The target is a bacterial nuclear transport factor 2 family protein.

Target sequence: MEQNEIIETSKNYPLAFKSMDVSLIDVFFAKNATKTGFMYNYESGSWMDISTVEITEIKNWVTDYNKSDIMPDSEAKVEILDQQDRIAVVKVEMDWAPNRKGCDYLFLVKEDTWLIDKILWQSIL

Starting minibinder sequence: SLDNYDIRLEVERKGELARVTGFLYDKNGELVSEVAFVYPAEEVEASLGFAYMEASSHFNSVLARQ

A model of the two together, with the target as the first chain:
Amino acid sequence: MEQNEIIETSKNYPLAFKSMDVSLIDVFFAKNATKTGFMYNYESGSWMDISTVEITEIKNWVTDYNKSDIMPDSEAKVEILDQQDRIAVVKVEMDWAPNRKGCDYLFLVKEDTWLIDKILWQSIL
Amino acid sequence: SLDNYDIRLEVERKGELARVTGFLYDKNGELVSEVAFVYPAEEVEASLGFAYMEASSHFNSVLARQ
Repeated sequence: MEQNEIIETSKNYPLAFKSMDVSLIDVFFAKNATKTGFMYNYESGSWMDISTVEITEIKNWVTDYNKSDIMPDSEAKVEILDQQDRIAVVKVEMDWAPNRKGCDYLFLVKEDTWLIDKILWQSIL
Repeated sequence: SLDNYDIRLEVERKGELARVTGFLYDKNGELVSEVAFVYPAEEVEASLGFAYMEASSHFNSVLARQ
């Protein structure tokens, strides 16, 4: 029962981008959530430095991310890695763009509902 | 944080590939940093949202090091 909510919350992260629906970020992310990770730069052939962004920047990205249908039709692979009473860890793998796959570890907290509090991620080569 | 900065993208097609260069400007309009990415030319216009996200990520890391 809790697992269904955890999965639903986690799926709304990529869905927000695909649907360009900022309200999904407002509903399913904790107020001070952050995203931290490593992006690979194919121009330079190297990893970029670790980057942390806050929820306002995530919402800026979501607003028109998929207006040209850049996200492939593939579904996100969502797997609960660990679950406790008030925290959970969920692995999300998906294609953000052609040849741009990502692996995101979502750290969820239970407030009134399960919310994404932290994302740790990297590009998948 | 990217508050008080502006990110601009420029596209240059080179055969089958396209380079997208992101430019970071401060509140005075001065260029602070730039970064380039590459995509298939046929997909570059569709990729601009992703390119903006890549540039944002890079510039956040640049500003964090200062």

All structures and effects on binding described here are computed predictions, not measurements.

## Candidate 1

The binder's helix residue Glu54 rests against target Met39. Does swapping Glu54 to Ile leave binding stronger or weaker than in the parent, the best design so far?

Prediction: Far weaker, so the starting design stays the parent. No reliable bound arrangement emerges, leaving no contacts to interpret. The position may prefer a polar side chain to a greasy, branched one.

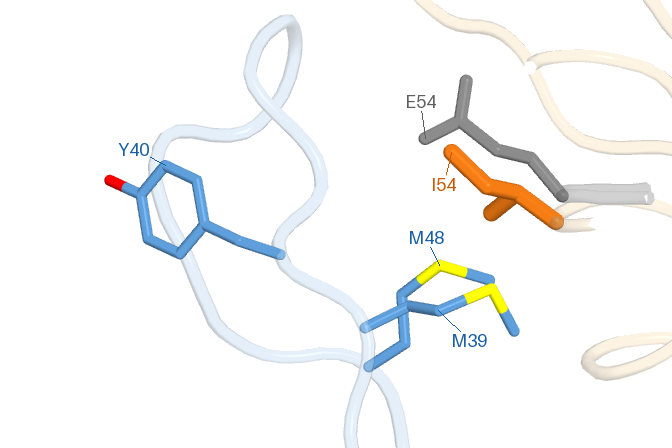
Glu54 to Ile, with the old side chain in gray, the new one in orange, and target Met39, Tyr40 and Met48 in blue. The close-ups each come from a single predicted structure, whose polar contacts are dashed; the text goes by what most predictions agree on, which may be fewer bonds.

## Candidate 2

On the same helix, Tyr52 lies against target Trp61. Would you label Tyr52 to Arg a gain, a loss or neutral?

Prediction: A large loss, and the swap is dropped. The arginine finds no lasting partner in this design, so it probably gives up aromatic packing for nothing in return.

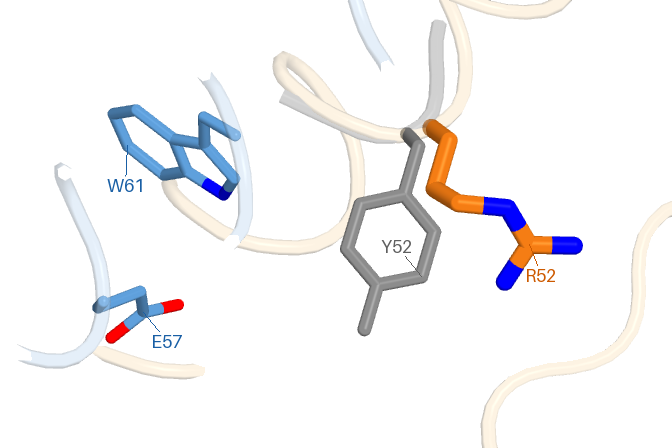
Tyr52 to Arg, with target Glu57 and Trp61.

## Candidate 3

In the binder's helix, Ser57 makes a backbone hydrogen bond with target Ser51, while His58 and Asn60 touch target Met48 and Val53, respectively. How do Ser57 to Trp, His58 to Tyr and Asn60 to Ala together affect recognition?

Prediction: Recognition improves, and this becomes the parent. Trp57 reaches target Lys35, Thr36, Met39, Ser51, Val53, Trp61 and Trp121. Tyr58 keeps the Met48 contact, and Ala60 only grazes the target. Burying the large ring plausibly outweighs contacts lost between the binder's strands and target Asn41, Tyr42 and Glu43, though no swap is tested alone here. Elsewhere, binder Phe50 gains target Met39, and binder Asp3 comes close to target Glu54.

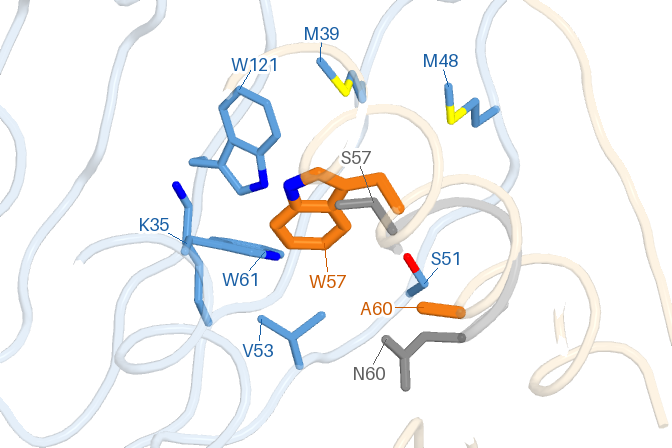
Ser57 to Trp and Asn60 to Ala, with target Lys35, Met39, Val53, Trp61 and Trp121.

## Candidate 4

Ser1, in the binder's opening loop, just brushes target Glu54. Is there any binding benefit from Ser1 to Lys?

Prediction: None; it is a liability, and Ser1 stays. Despite their opposite charges, the lysine does not settle against the glutamate or any other target residue. The contacts do not clearly explain the decline.

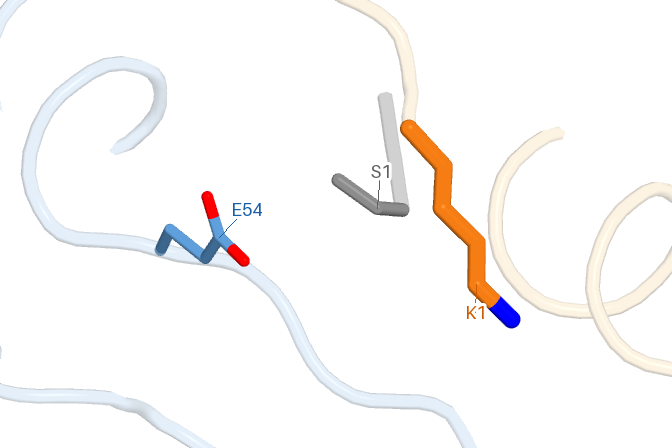
Ser1 to Lys, with target Glu54.

## Candidate 5

Binder Phe37, on the third strand, skims target Asn41 and Glu43. Binder Ser56, on the helix, hydrogen-bonds to target Glu57 and Trp61. Gain, loss or no change from Phe37 to Tyr with Ser56 to Gly?

Prediction: No real change, so the parent stays. Tyr37 remains peripheral, Gly56 hardly meets target Trp61, and binder Trp57 loses its packing against target Ser51. The serine's hydrogen bonds seem dispensable, unless the tyrosine offsets their loss.

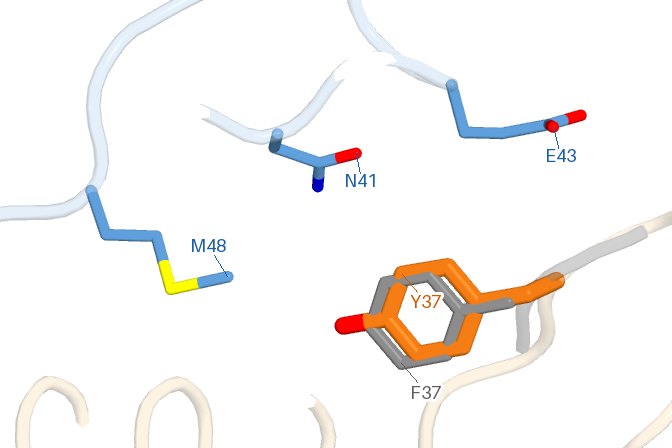
Phe37 to Tyr, with target Asn41, Glu43 and Met48.

## Candidate 6

Near the end of the binder's helix, Arg65 forms a salt bridge with target Asp49. Does Arg65 to Met tighten or loosen the binder's hold on the target?

Prediction: Neither; binding looks about equal, and Arg65 stays. Methionine leans against Asp49, suggesting that simple packing can stand in for this charge pair.

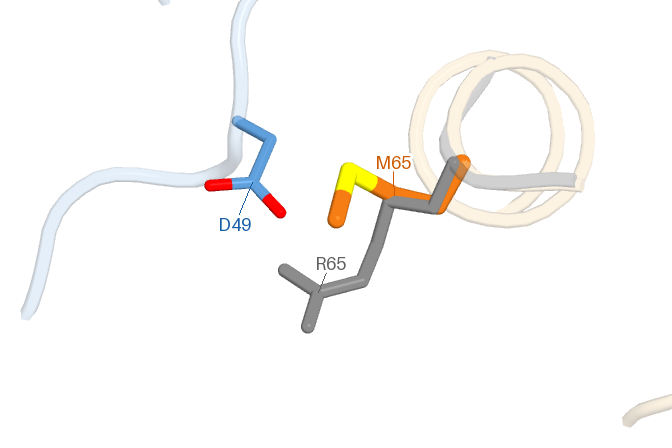
Arg65 to Met, with target Asp49.

## Candidate 7

The binder's loop residue Asp3 sits near target Glu54, which is also negatively charged. Is Asp3 to Ser a gain, a loss or neutral?

Prediction: A gain, and Ser3 is carried forward in the new parent. The serine makes no persistent target contact, and binder Ser56 loses its hydrogen bond to target Glu57. The likely benefit is relief from repulsion, which requires no new contact.

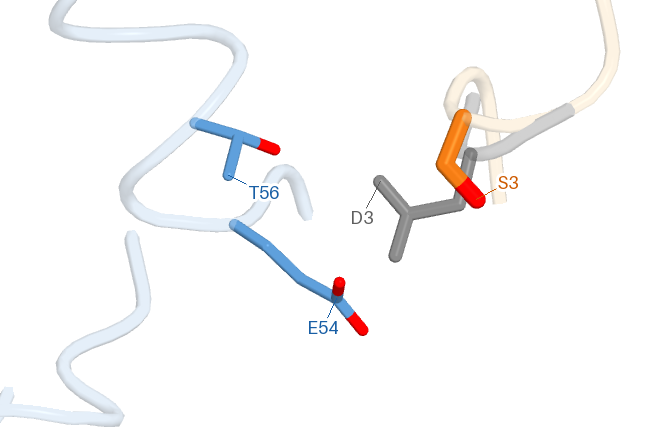
Asp3 to Ser, with target Glu54 and Thr56.

## Candidate 8

Along the binder's helix, Ala46 grazes target Ser68 and Ile70, Met53 nestles against target Trp61, Tyr65 and Trp96, and Ser61 meets target Asp49. What happens to recognition with Ala46 to Gln, Met53 to Trp and Ser61 to His?

Prediction: Recognition suffers badly, and none of the swaps is kept. Gln46 stays marginal, His61 adds hydrogen bonds to target Ile50 and Ser51, and Trp53 contacts target Met39, Trp61, Tyr65 and Trp121. However, binder Phe50 loses target Met39 and Trp96, and binder Ser56 loses its bond to target Trp61. The bulkier Trp53 may displace its neighbours, but the blame cannot be assigned to it alone.

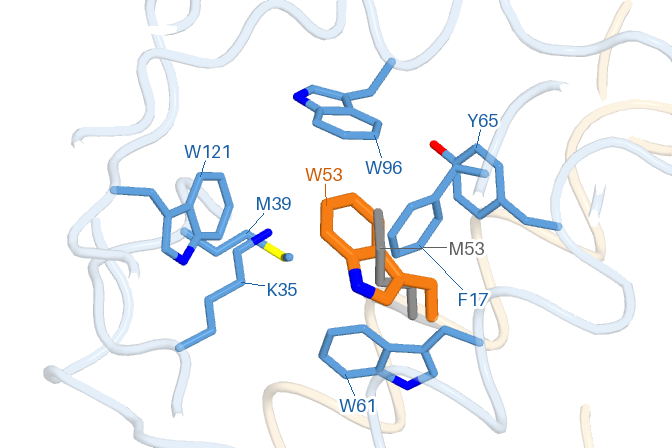
Met53 to Trp, with target Met39, Trp61, Tyr65, Trp96 and Trp121.

## Candidate 9

The binder's loop residue Leu2 touches target Glu57, and its Tyr52 hydrogen-bonds to target Asn60 while resting on Trp61. Binder Trp57 sits among target Lys35, Met39, Val53, Trp61 and Trp121. Is there any benefit from Leu2 to Val, Tyr52 to Met and Trp57 to Met?

Prediction: None; the combination does harm and is dropped. Val2 preserves the leucine's contact, but Met52 scarcely reaches target Trp61 and Met57 loses target Val53. Replacing rings with flexible chains probably loosens the fit, though the individual effects are unresolved.

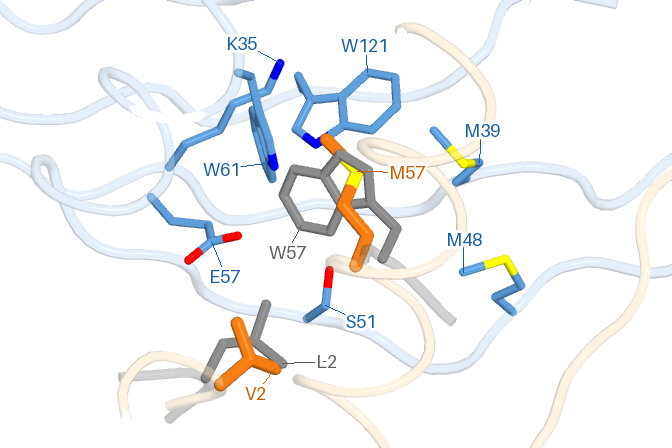
Trp57 to Met and Leu2 to Val, with target Lys35, Met39, Glu57, Trp61 and Trp121.

## Candidate 10

Binder Phe37 makes only glancing contact with target Asn41, Glu43 and Met48. Gain, loss or no change from Phe37 to Tyr alone?

Prediction: Essentially no change, and Phe37 stays. Tyrosine skims the same residues, its hydroxyl apparently finding nothing useful. This also suggests that Ser56 to Gly was close to neutral in candidate 5.

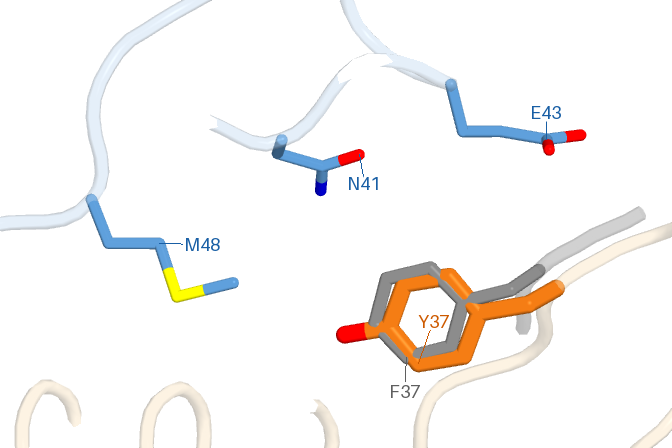
Phe37 to Tyr, with target Asn41, Glu43 and Met48.

## Candidate 11

Binder Leu2 rests on target Glu57, while binder Arg65 packs and pairs its charge with target Asp49. With Leu2 to Tyr and Arg65 to Tyr, does the design bind better or worse than the parent?

Prediction: Far worse, so the parent stands. Tyr2 still meets target Glu57, but binder Tyr65 has no stable partner, and binder Phe50 loses target Met39 and Trp96. Since methionine was tolerated at binder position 65, the missing salt bridge alone is an unlikely cause. Losing Asp49 entirely, or the shift at Phe50, may matter more.

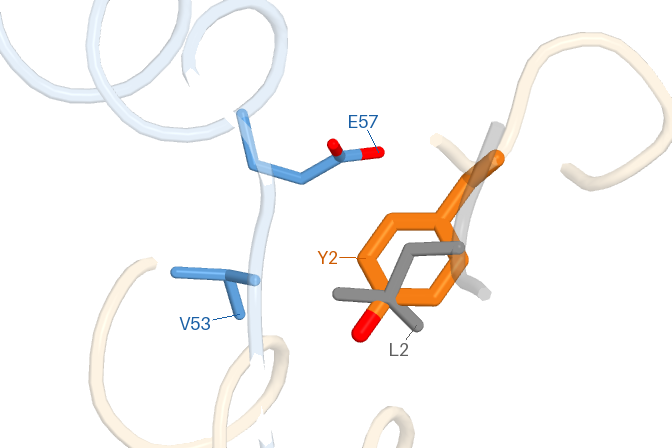
Leu2 to Tyr, with target Val53 and Glu57.

## Candidate 12

The binder's helix residue Phe50 fits against target Met39, Tyr65, Trp96, Ala97 and Arg100. Binder Ser56 touches and hydrogen-bonds to target Trp61. How does recognition respond to Phe50 to Ile with Ser56 to Glu?

Prediction: It suffers greatly, and both swaps are dropped. Ile50 reaches only target Tyr65 and Ile70, while Glu56 keeps the hydrogen bond without the packing. Binder Leu2 and Tyr52 also lose packing. Removing the phenyl ring is a plausible cause, although the added negative charge may contribute.

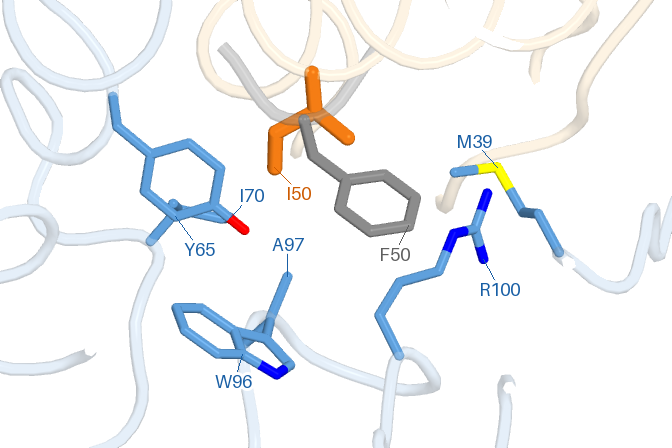
Phe50 to Ile, with target Met39, Tyr65, Ile70, Trp96, Ala97 and Arg100.

## Candidate 13

The binder's loop residue Gly15 has no regular target partner, its Trp57 occupies the patch around target Met39 and Trp121, and its Ala60 brushes target Ser51, Thr52 and Val53. Does binding benefit from Gly15 to Asp, Trp57 to Met and Ala60 to His?

Prediction: No; the set is a major liability and is discarded. Asp15 makes no lasting contact, Met57 loses target Lys35 and Val53, and His60 now lies against Val53. As in candidate 9, methionine may fill the patch poorly, but the accompanying swaps prevent a firm conclusion.

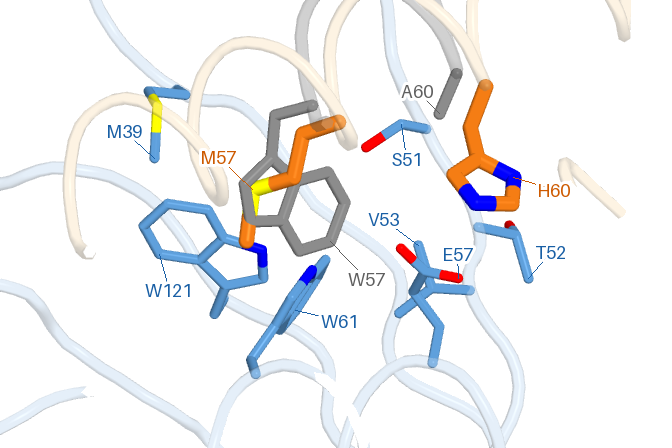
Trp57 to Met and Ala60 to His, with target Met39, Ser51, Val53, Trp61 and Trp121.

## Candidate 14

Binder Phe50 touches the target's positively charged Arg100, along with Met39, Tyr65, Trp96 and Ala97. Gain, loss or no change from Phe50 to Glu?

Prediction: Loss, so Phe50 stays. Glu50 keeps target Tyr65 and forms a salt bridge with Arg100, as does binder Glu54. Those charge pairs apparently cannot repay the hydrophobic packing lost at target Met39, Trp96 and Ala97.

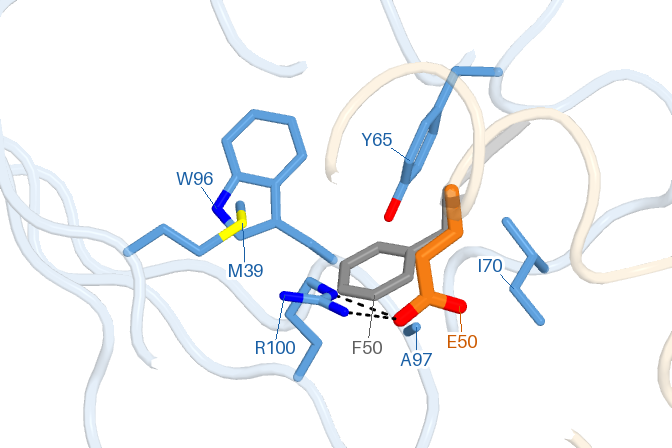
Phe50 to Glu, with target Met39, Tyr65, Trp96, Ala97 and Arg100.

## Candidate 15

Binder Trp57 spans target Lys35, Met39, Val53, Trp61 and Trp121. Does Trp57 to Tyr leave the design with a better or worse grip on the target?

Prediction: Worse, and Trp57 stays. Tyrosine keeps those partners and adds hydrogen bonds with target Lys35 and Ser51, yet binder Phe50 loses target Met39 and binder Ser61 loses target Asp49. This single swap shows a preference for tryptophan, perhaps because its larger ring seats the helix better.

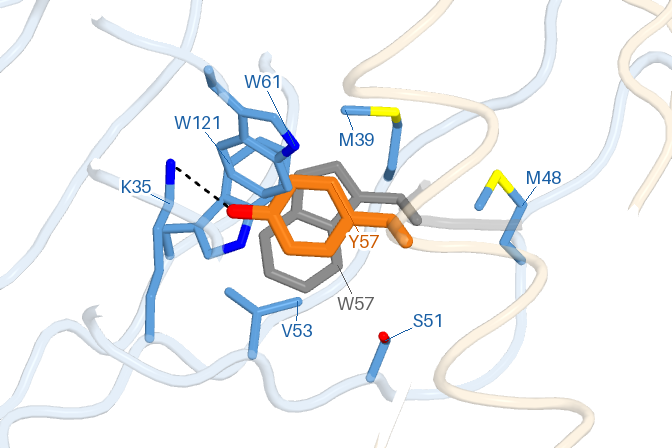
Trp57 to Tyr, with target Lys35, Met39, Ser51, Val53, Trp61 and Trp121.

## Candidate 16

Binder Tyr52 hydrogen-bonds to target Asn60 and lies against Trp61, while binder Glu54 touches target Met39. Would you call Tyr52 to Arg with Glu54 to Gln a gain, a loss or neutral?

Prediction: A gain, and this becomes the parent. Arg52 forms a salt bridge with target Glu57, and Gln54 retains Met39. Binder Ser56 regains its hydrogen bond to target Glu57 and binder Trp57 adds target Thr36, although binder Phe50 loses target Tyr65.

In candidate 2, the same arginine found no partner. Its value probably depends on forming the salt bridge, which Gln54, the swaps adopted in between, or both may enable.

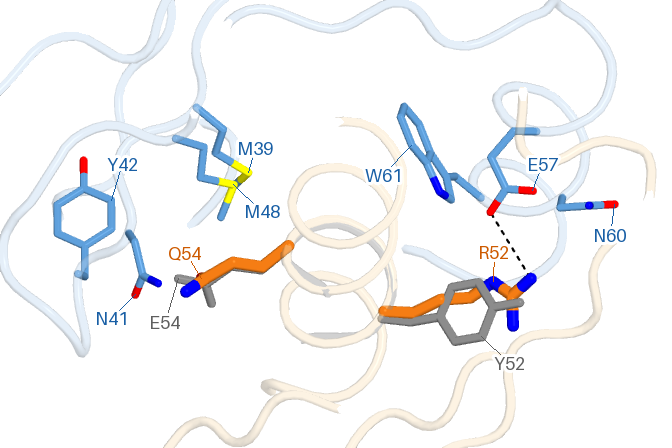
Glu54 to Gln and Tyr52 to Arg, with target Met39, Glu57, Asn60 and Trp61.

## Candidate 17

Asn28 lies in a binder loop with no sustained target contact. What does Asn28 to Ser do to recognition?

Prediction: Recognition looks essentially the same, and the parent stays. Ser28 is likewise away from the interface. The salt bridge between binder Arg52 and target Glu57 disappears without evident cost, which cautions against crediting it alone for the previous gain.

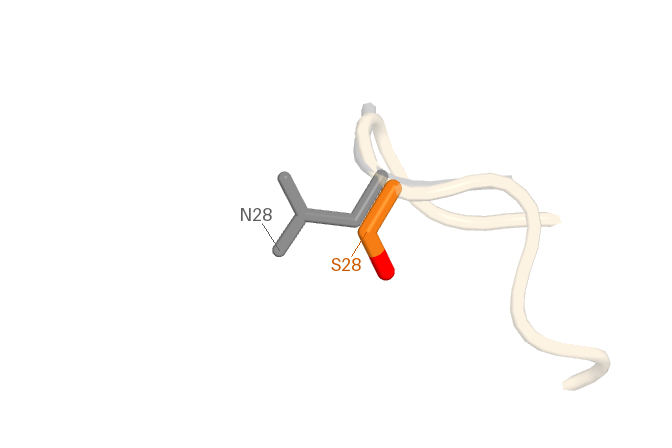
Asn28 to Ser, with no target residue close enough to draw.

## What the predictions favor

The best design overall is candidate 16, which has a confidently modelled interface and is predicted to bind far better than the start. It carries Asp3 to Ser, Tyr52 to Arg, Glu54 to Gln, Ser57 to Trp, His58 to Tyr and Asn60 to Ala.

Final sequence: SLSNYDIRLEVERKGELARVTGFLYDKNGELVSEVAFVYPAEEVEASLGFARMQASWYFASVLARQ

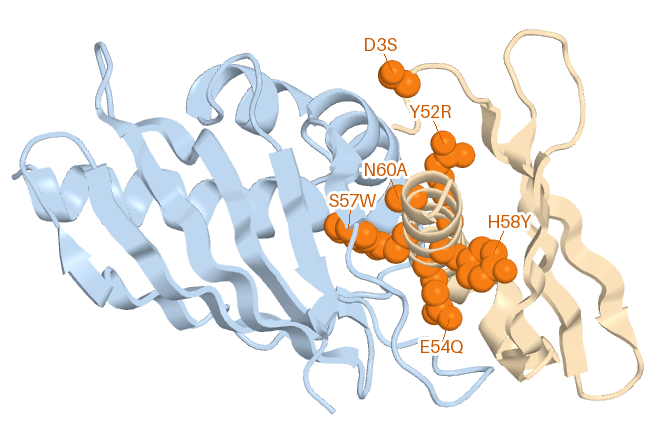
The final complex, with the target in pale blue, the binder in pale orange and side chains that differ from the start as orange spheres.

The predictions favor a binder helix that lays hydrophobic side chains across target Met39, Trp61, Tyr65, Trp96 and Trp121. Binder positions 50, 53 and 57 carry this interface. Single swaps support phenylalanine at 50 and tryptophan at 57, while the case for methionine at 53 rests on a combined change.

Around that core, the favored binder has an uncharged residue at 3, near target Glu54, and combines arginine at 52 with polar glutamine at 54. Its Tyr58 covers target Met48, and its Ser61 and Arg65 meet target Asp49. There is latitude for tyrosine at binder position 37, methionine at 65 and probably glycine at 56.

The predictions argue against an acidic residue at binder position 3, isoleucine at 54, smaller replacements at 50 or 57 and, less certainly, extra bulk at 53 or tyrosines at both 2 and 65. Above all, they discourage trading the core's packing for extra hydrogen bonds or salt bridges.